Nanobody substitutions against a TetR family transcriptional regulator

The nanobody covers a mostly helical surface of its target, a TetR family transcriptional regulator from Pseudomonadota. The site mixes aromatic and aliphatic side chains with serines and acidic residues, and it includes a loop near the C terminus.

Target sequence: MKNRDIKRQAILDTAYRLFTTHGFDKTTISEITRQVGGSKATIYSHFGSKEELFVECMMAAAEDYITSNVALLDSSGSDPGTALREFGAGFLSFASSPDSVATQRLLVAEAARSGIGRLFFTKITNLLGFVAAFLSKLMAAGVLRTDDAQLAAAQLRALLEAEVVESLLLHVRENSPDEKEILRAVGRAVAVFMRAYAPTAR

Starting nanobody: QVKLEESGGGLVQAGGSLRLSCAASGRTDSIFNMGWFRQTPGKERELVAAIIMKVGVAHYADSVKGRFTISRDNAKSTVYLQMNSLKPEDTAVYYCAAKDAISRLYYWGPGTQVTVSS

Predicted starting complex, target first:
Amino acid sequence: MKNRDIKRQAILDTAYRLFTTHGFDKTTISEITRQVGGSKATIYSHFGSKEELFVECMMAAAEDYITSNVALLDSSGSDPGTALREFGAGFLSFASSPDSVATQRLLVAEAARSGIGRLFFTKITNLLGFVAAFLSKLMAAGVLRTDDAQLAAAQLRALLEAEVVESLLLHVRENSPDEKEILRAVGRAVAVFMRAYAPTAR
Amino acid sequence: QVKLEESGGGLVQAGGSLRLSCAASGRTDSIFNMGWFRQTPGKERELVAAIIMKVGVAHYADSVKGRFTISRDNAKSTVYLQMNSLKPEDTAVYYCAAKDAISRLYYWGPGTQVTVSS
């Protein structure tokens, strides 16, 4: 890993700890610099603002999960329904974890602050793009009807989250779903999605 | 912190089978997935198989698909790698790895030798 990448990761890790411990307002670029070493200019060479750094470090785990697990969608030998259920199970397991829920609450709470909402939304859109690329392949193969693949990915995510994620975000439920609940919710979400995107009959 | 302890390596004839185990201890509630990497001298570690602990979804390197099966026991925070139809090219040190959802860091076991003789 290049020296620039090592420094960037150290900044992200330190910022994550400080933001989650002290909150957005009480965390300063000066404190991050003090712990990581270097100057404010070094931080700003990697991230354009405190707001950008906040979104980058809060979304780092989601980015790592999605980019590492897109291969599940491309697994040879799996039918598309099975591939989507396996991806969906991993996604919902991640999205419903206590840490993911807590991180999402922080991002939503700060979303009105100076560009955080836009940065967060851009990150979500980019991550959906990986799922959309897979769905686009299925549409080209005639497995799914041809449509807007990016929108289809967003709809799939909404279906996957429908049963549990909002109630976790709002503290209506406190416990993460267990394996049975995840697999059942994913099964229902994928079934709805596959019917909605079934190929047009000839 | 997470500590990994591996077992089950050894010497086996080509076509034979071995079963590796890896038990996690410490802050196991933060583990998102576990798996195995392997390494031969002079080469980088390569992913063999990984499993998402909560839901049991697994993926495999192409070189082991159909021959190796990863499984988990959440109550014991343990994963298993059943290795069937072993080939001499499967000879390597096998490392258990675990990763949490937040830090993106791997925790590594000390490794166990698997040797497949022709």

Numbering runs sequentially along each chain, with no antibody scheme applied. The structures are computed rather than measured, so read every effect on binding as a prediction. Each step modifies the running best, initially the starting nanobody.

1. Carrying Lys54Ile, the binder forms a predicted interaction with the target that is far weaker than that of the running best. In CDR2, Lys54 hydrogen-bonds to the backbone of target Pro177 and lies against target Ile182. Isoleucine cannot donate that side-chain bond, which may explain the loss, but the variant has no reliable placement to inspect. Lys54 stays.

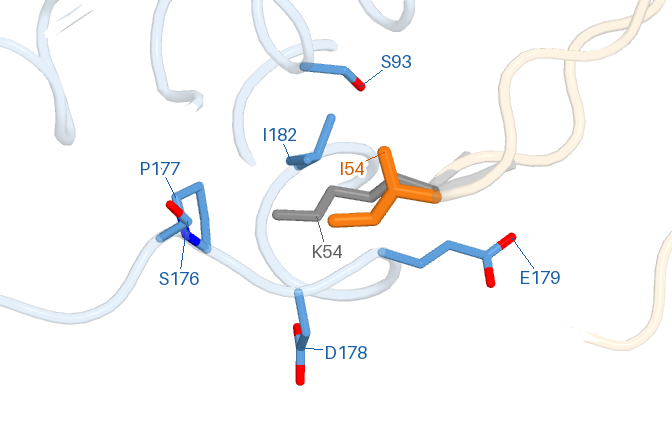
Lys54Ile, with the old side chain gray, the new one orange, and target residues including Pro177 and Ile182 blue. Here and below, any dashes link polar atoms that lie close in one sampled model; some don't hold up in repeat predictions, and the text doesn't count them.

2. For the modelled complex, Phe32Ile + Ala58Asn is a strongly affinity-reducing change. Phe32 in CDR1 rests against target Tyr65, Ser93 and Phe94, while Ala58 in CDR2 only grazes target Leu72. Removing the ring from its aromatic neighbours seems the likelier cause, although the substitutions come together and the new geometry is uncertain. Neither is kept.

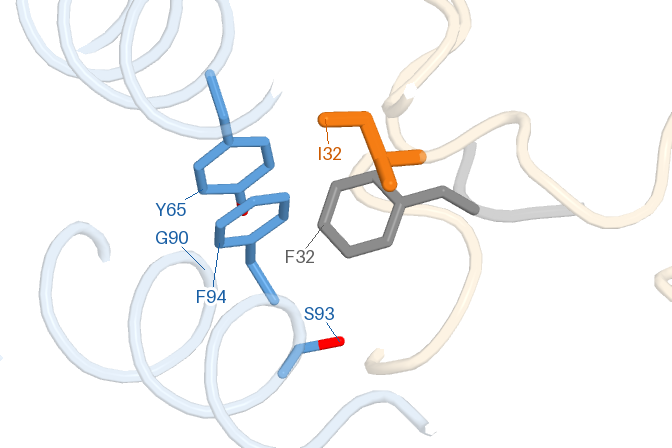
Phe32Ile beside target Tyr65, Ser93 and Phe94.

3. With Ile52Tyr, predicted binding drops sharply. Ile52 in CDR2 makes only glancing contact with target Tyr65, Asn69, Gly90 and Ser93. The space there may be too small for a phenol ring, but the variant cannot be positioned well enough to confirm this. The starting design remains the running best.

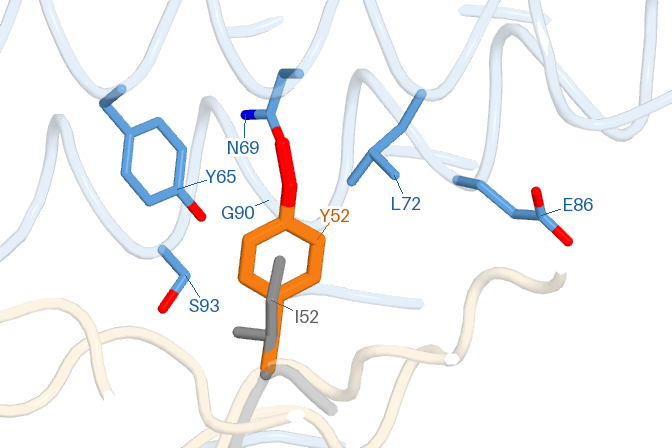
Ile52Tyr near target Tyr65, Asn69, Gly90 and Ser93.

4. Carrying Arg104Gln, the binder is expected to hold the target far more weakly. Arg104 in CDR3 hydrogen-bonds to target Gln9 and runs along target Ala60, Ala61 and Asp64. The variant yields no dependable binding mode. Glutamine is shorter and neutral, so this acidic neighbourhood may require arginine's reach, its charge or both. Arg104 is retained.

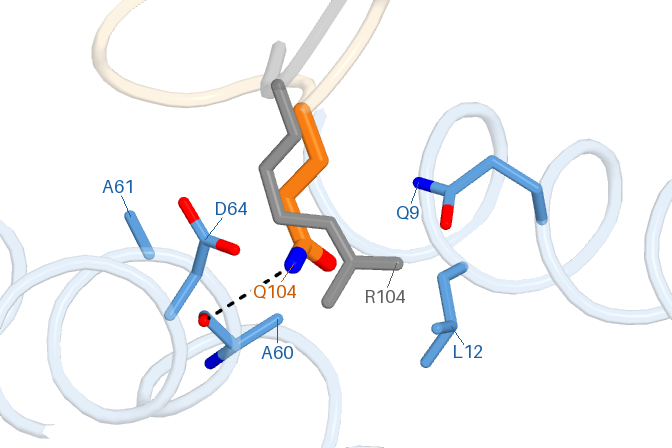
Arg104Gln with target Gln9, Ala60, Ala61 and Asp64.

5. In the computed complex, Ile102Met is an affinity-enhancing change. Ile102 in CDR3 contacts target Tyr16 and Asp99. Methionine keeps both and extends to target Ala61, Phe94, Ser100 and Thr103, so its longer, unbranched chain probably fills the space between helices better. Elsewhere, binder Ile52 settles against target Tyr65 and binder Arg104 against target Gln9, while binder Val55 leaves target Ser93. This variant becomes the running best.

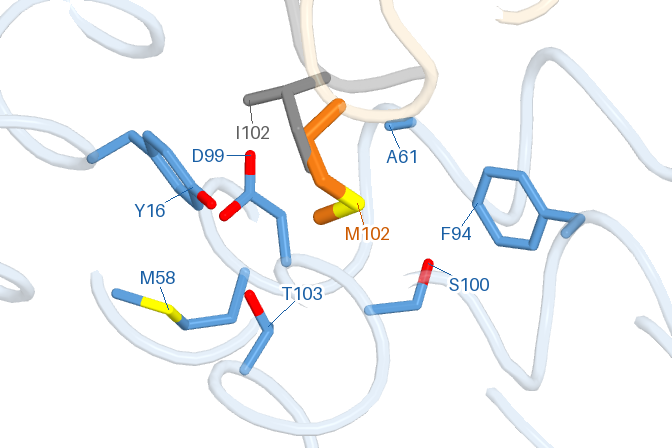
Ile102Met among target Tyr16, Ala61, Phe94, Asp99, Ser100 and Thr103.

6. With Phe32Leu + Val57Gly, modelled binding falls steeply. The pair removes the binder's ring from target Tyr65, Ser93 and Phe94, along with a CDR2 side chain that leans on target Glu86. Leucine may be a poor stand-in for a flat ring, and glycine may loosen the loop, but the structure is too uncertain to distinguish these ideas. Both are dropped.

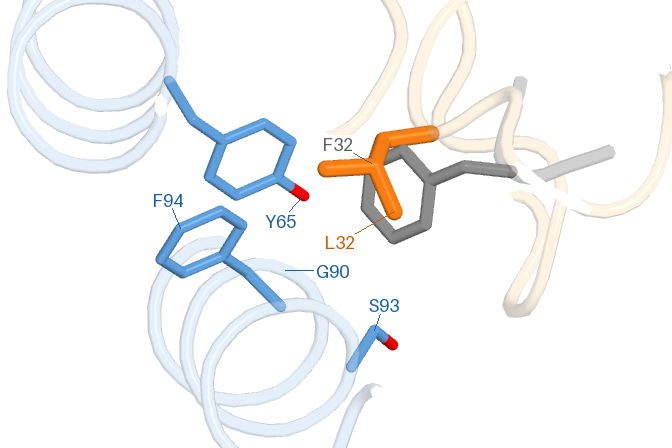
Phe32Leu facing target Tyr65, Ser93 and Phe94.

7. Carrying Phe32Glu + Ile52Met + Arg104Gly, the binder has a much weaker predicted interaction than the running best. Glutamate puts a charge where the binder meets target Tyr65 and Phe94, methionine replaces a side chain touching target Tyr65 and Gly90, and glycine removes the one that hydrogen-bonds to target Gln9 and the Ala60 backbone. No trustworthy complex emerges, so blame cannot be apportioned. All three are discarded.

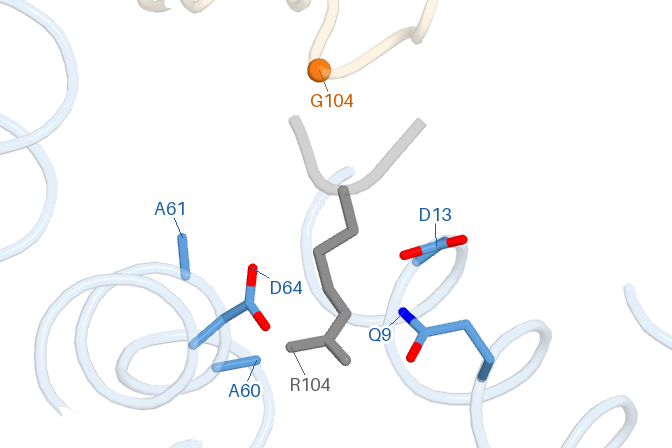
Arg104Gly, with the variant laid onto the earlier design's pose, near target Gln9, Ala60 and Asp64.

8. Val55Ala + His59Lys is predicted to reduce affinity greatly. In CDR2, Val55 spans target Ala89, Glu179 and Ile182, whereas alanine reaches only Ala89. At binder position 59, histidine and lysine both lie against target Leu72. The contacts therefore point to lost packing at position 55, though this step does not isolate it. The running best is unchanged.

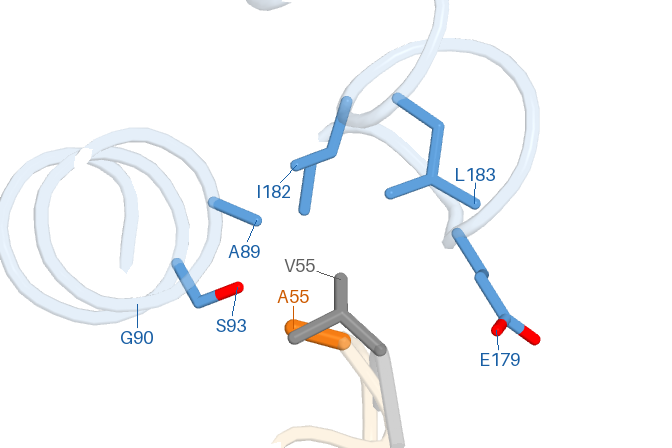
Val55Ala beside target Ala89, Glu179 and Ile182.

9. With Asn33Glu + Ile52Val, computed binding rises. Asn33 in CDR1 has no persistent partner on the target, and glutamate merely brushes target Tyr65. Valine keeps the isoleucine's contact with that tyrosine but gives up target Gly90. Binder Lys54 gains target Asp178, binder Val55 regains target Ser93, and binder Asp100 comes close to the like-charged target Asp99. These mixed changes do not clearly explain the gain. Both substitutions are carried forward.

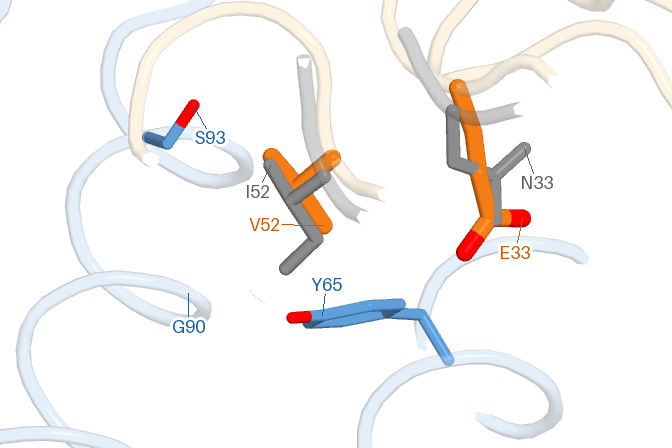
Asn33Glu + Ile52Val with target Tyr65, Gly90 and Ser93.

10. Carrying Glu33Gln + Val55Leu + Leu105Arg, the binder forms a far weaker modelled interaction. Binder Glu33 and the CDR3 residue Leu105 only skim target Tyr65 and Asp13, respectively, while binder Val55 fits against target Ala89, Ser93 and Ile182. Leucine might overfill that spot, but with three substitutions and no credible placement this is conjecture. The set is not kept.

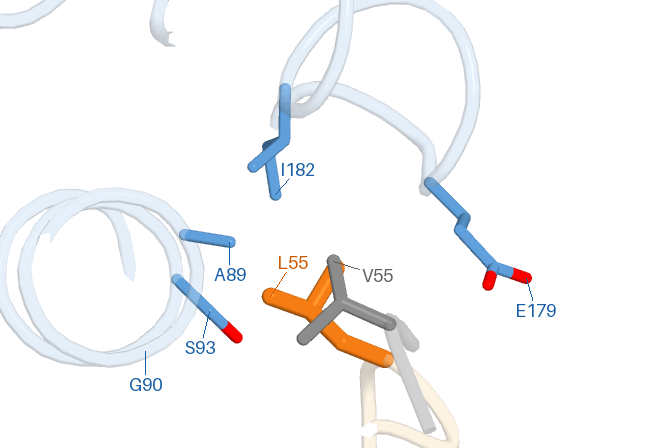
Val55Leu near target Ala89, Ser93 and Ile182.

11. For the modelled complex, Val57Ser + Asp100Thr + Ala101Leu is a strongly affinity-reducing change. Binder Ser57 hydrogen-bonds to the backbone of target Glu86, which valine hardly reached, and Thr100 removes a CDR3 charge from beside target Asp99. Binder Leu101 still meets target Phe94 but lacks the alanine's backbone hydrogen bond to target Asp99. Binder Lys99 gains a salt bridge to target Asp64, and binder Val55 reaches target Glu179. However, binder Val52, Lys54 and Met102 lose target Tyr65, Asp178 and Phe94, respectively. Perhaps the larger leucine disturbs the seating of CDR3. The running best stands.

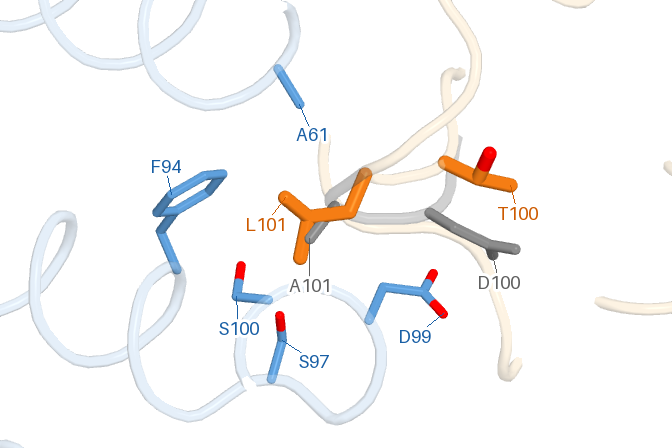
Asp100Thr + Ala101Leu with target Phe94, Ser97 and Asp99.

12. With Ser103Tyr, predicted binding drops. Ser103 in CDR3 scarcely reaches target Asp99, whereas tyrosine lies across target Ala61, Asp64 and Tyr65. Binder Val55, Val57 and Arg104 pick up target Glu179, Glu86 and Tyr16, respectively, while binder Val52 and Lys54 lose target Tyr65 and Asp178. The contacts alone do not account for the decline, a reminder that added contact need not mean better fit. Ser103 stays.

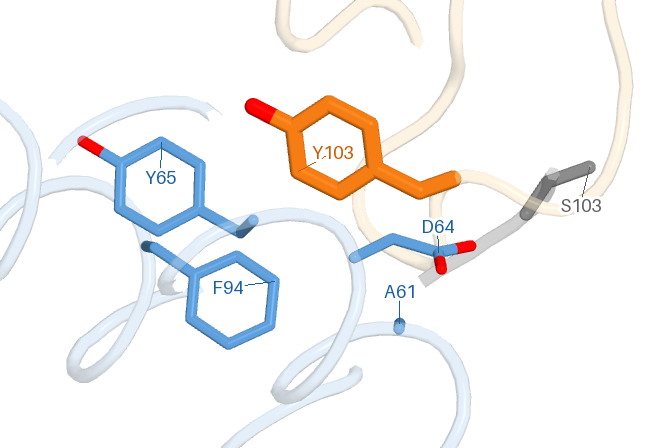
Ser103Tyr, with the old binder laid onto the new pose, beside target Ala61, Asp64 and Tyr65.

13. Carrying His59Lys + Asp100Gly + Leu105Arg, the binder forms a stronger predicted interaction than the running best. Binder Lys59 keeps the contact with target Leu72 and adds a hydrogen bond to target Ser68. Glycine removes the carboxylate near target Asp99, and arginine turns a marginal contact with target Asp13 into a salt bridge. Binder Val55 and Val57 gain target Glu179 and Glu86, while binder Val52, Lys54 and Ala101 lose their respective links to target Tyr65, Asp178 and Asp99. Each substitution makes the binder more positive, which plausibly suits this acidic surface, though none can be credited alone. All three are kept, including two that lost in other company in steps 8 and 10.

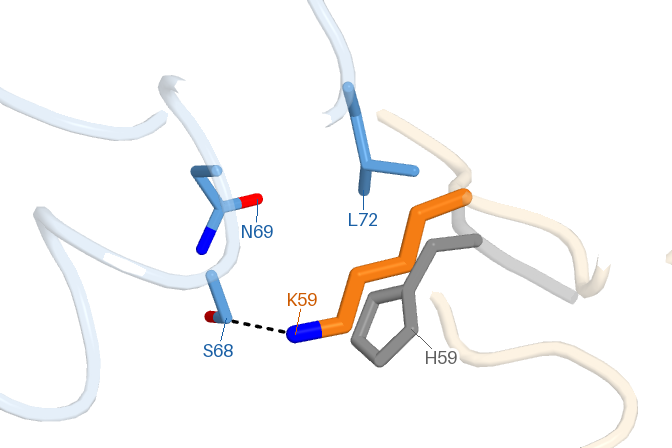
His59Lys with target Ser68, Asn69 and Leu72.

14. Val52Trp + Arg105Asn is computed to reduce affinity greatly. Binder Val52 lightly touches target Tyr65 and Ser93, whereas tryptophan presses against target Tyr65, Asn69 and Gly90. Asparagine forfeits the salt bridge to target Asp13. Binder Lys54 and Lys99 find extra contacts, but binder Val55 and Val57 lose target Glu179 and Glu86. The missing charge, crowding of CDR2 or both could be responsible. Neither substitution is retained.

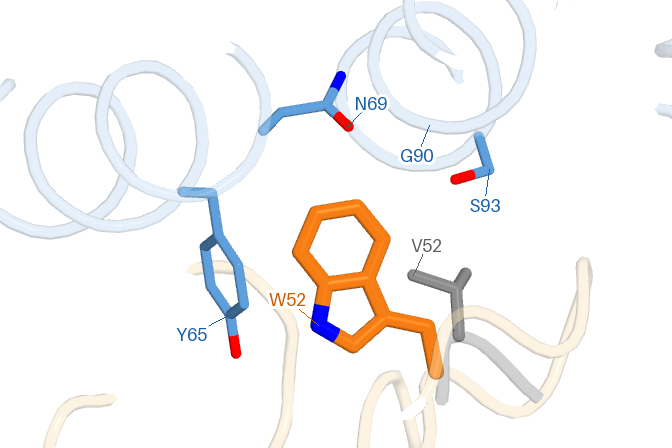
Val52Trp among target Tyr65, Asn69, Gly90 and Ser93.

15. With Phe32Tyr + Lys54Glu + Met102Phe, modelled binding falls heavily. Tyrosine adds a hydroxyl to the ring facing target Tyr65 and Phe94. Glutamate removes the donor to the target Pro177 backbone and reverses a charge near target Asp178 and Glu179. Phenylalanine puts a rigid ring where methionine threads between target Tyr16 and Phe94. Any of these might hurt, and the variant's placement is unresolved. The running best holds.

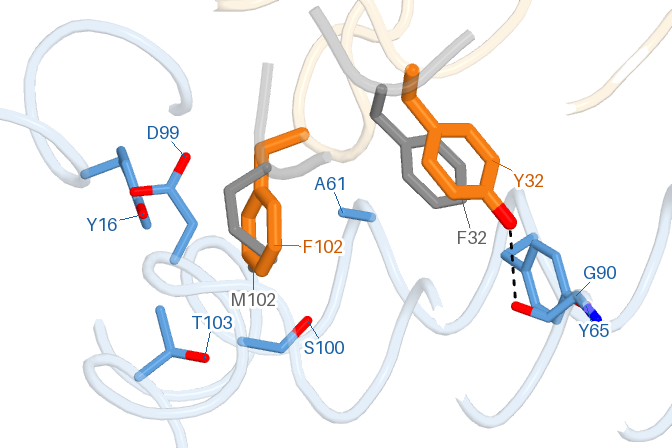
Phe32Tyr + Met102Phe with target Tyr16, Tyr65, Asp99 and Thr103.

The best design overall comes from step 13 and is predicted to bind far better than the start. It carries Asn33Glu + Ile52Val + His59Lys + Asp100Gly + Ile102Met + Leu105Arg.

Final nanobody: QVKLEESGGGLVQAGGSLRLSCAASGRTDSIFEMGWFRQTPGKERELVAAIVMKVGVAKYADSVKGRFTISRDNAKSTVYLQMNSLKPEDTAVYYCAAKGAMSRRYYWGPGTQVTVSS

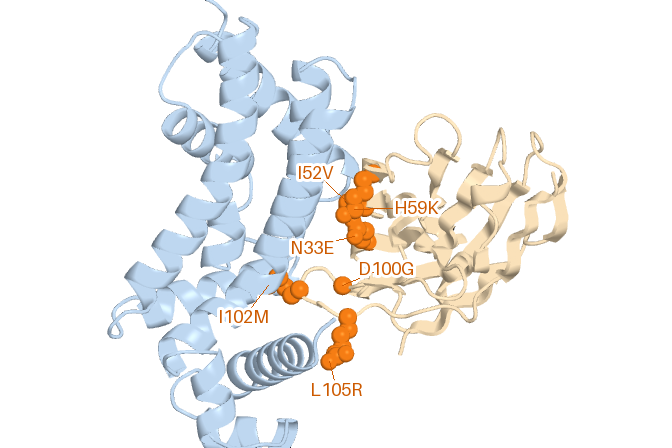
The final complex, with the target pale blue, the binder pale orange, and side chains that differ from the start as orange spheres.

Against this target, the predictions favor a closely fitted hydrophobic centre. Binder Phe32 meets target Tyr65 and Phe94, binder Ala101 adjoins that same Phe94, and binder Val55 covers target Ala89 and Ile182. Flexible methionine at binder position 102 is the one gain traced to a single substitution.

Around that centre, they favor long, basic side chains: binder Lys54 at the target Pro177 backbone, and binder Arg104 at target Gln9 and Asp64, each costly when replaced alone. Binder Lys59 at target Ser68, binder Arg105 at target Asp13 and an uncharged binder Gly100 are supported as a group. The binder's framework Arg72 pairs with target Glu179 but is untested.

The predictions disfavor tyrosine at binder positions 52 and 103. With less certainty, because the evidence comes from combined substitutions, they also argue against replacing binder Phe32, resizing Val55, enlarging Ala101 or putting tryptophan at position 52.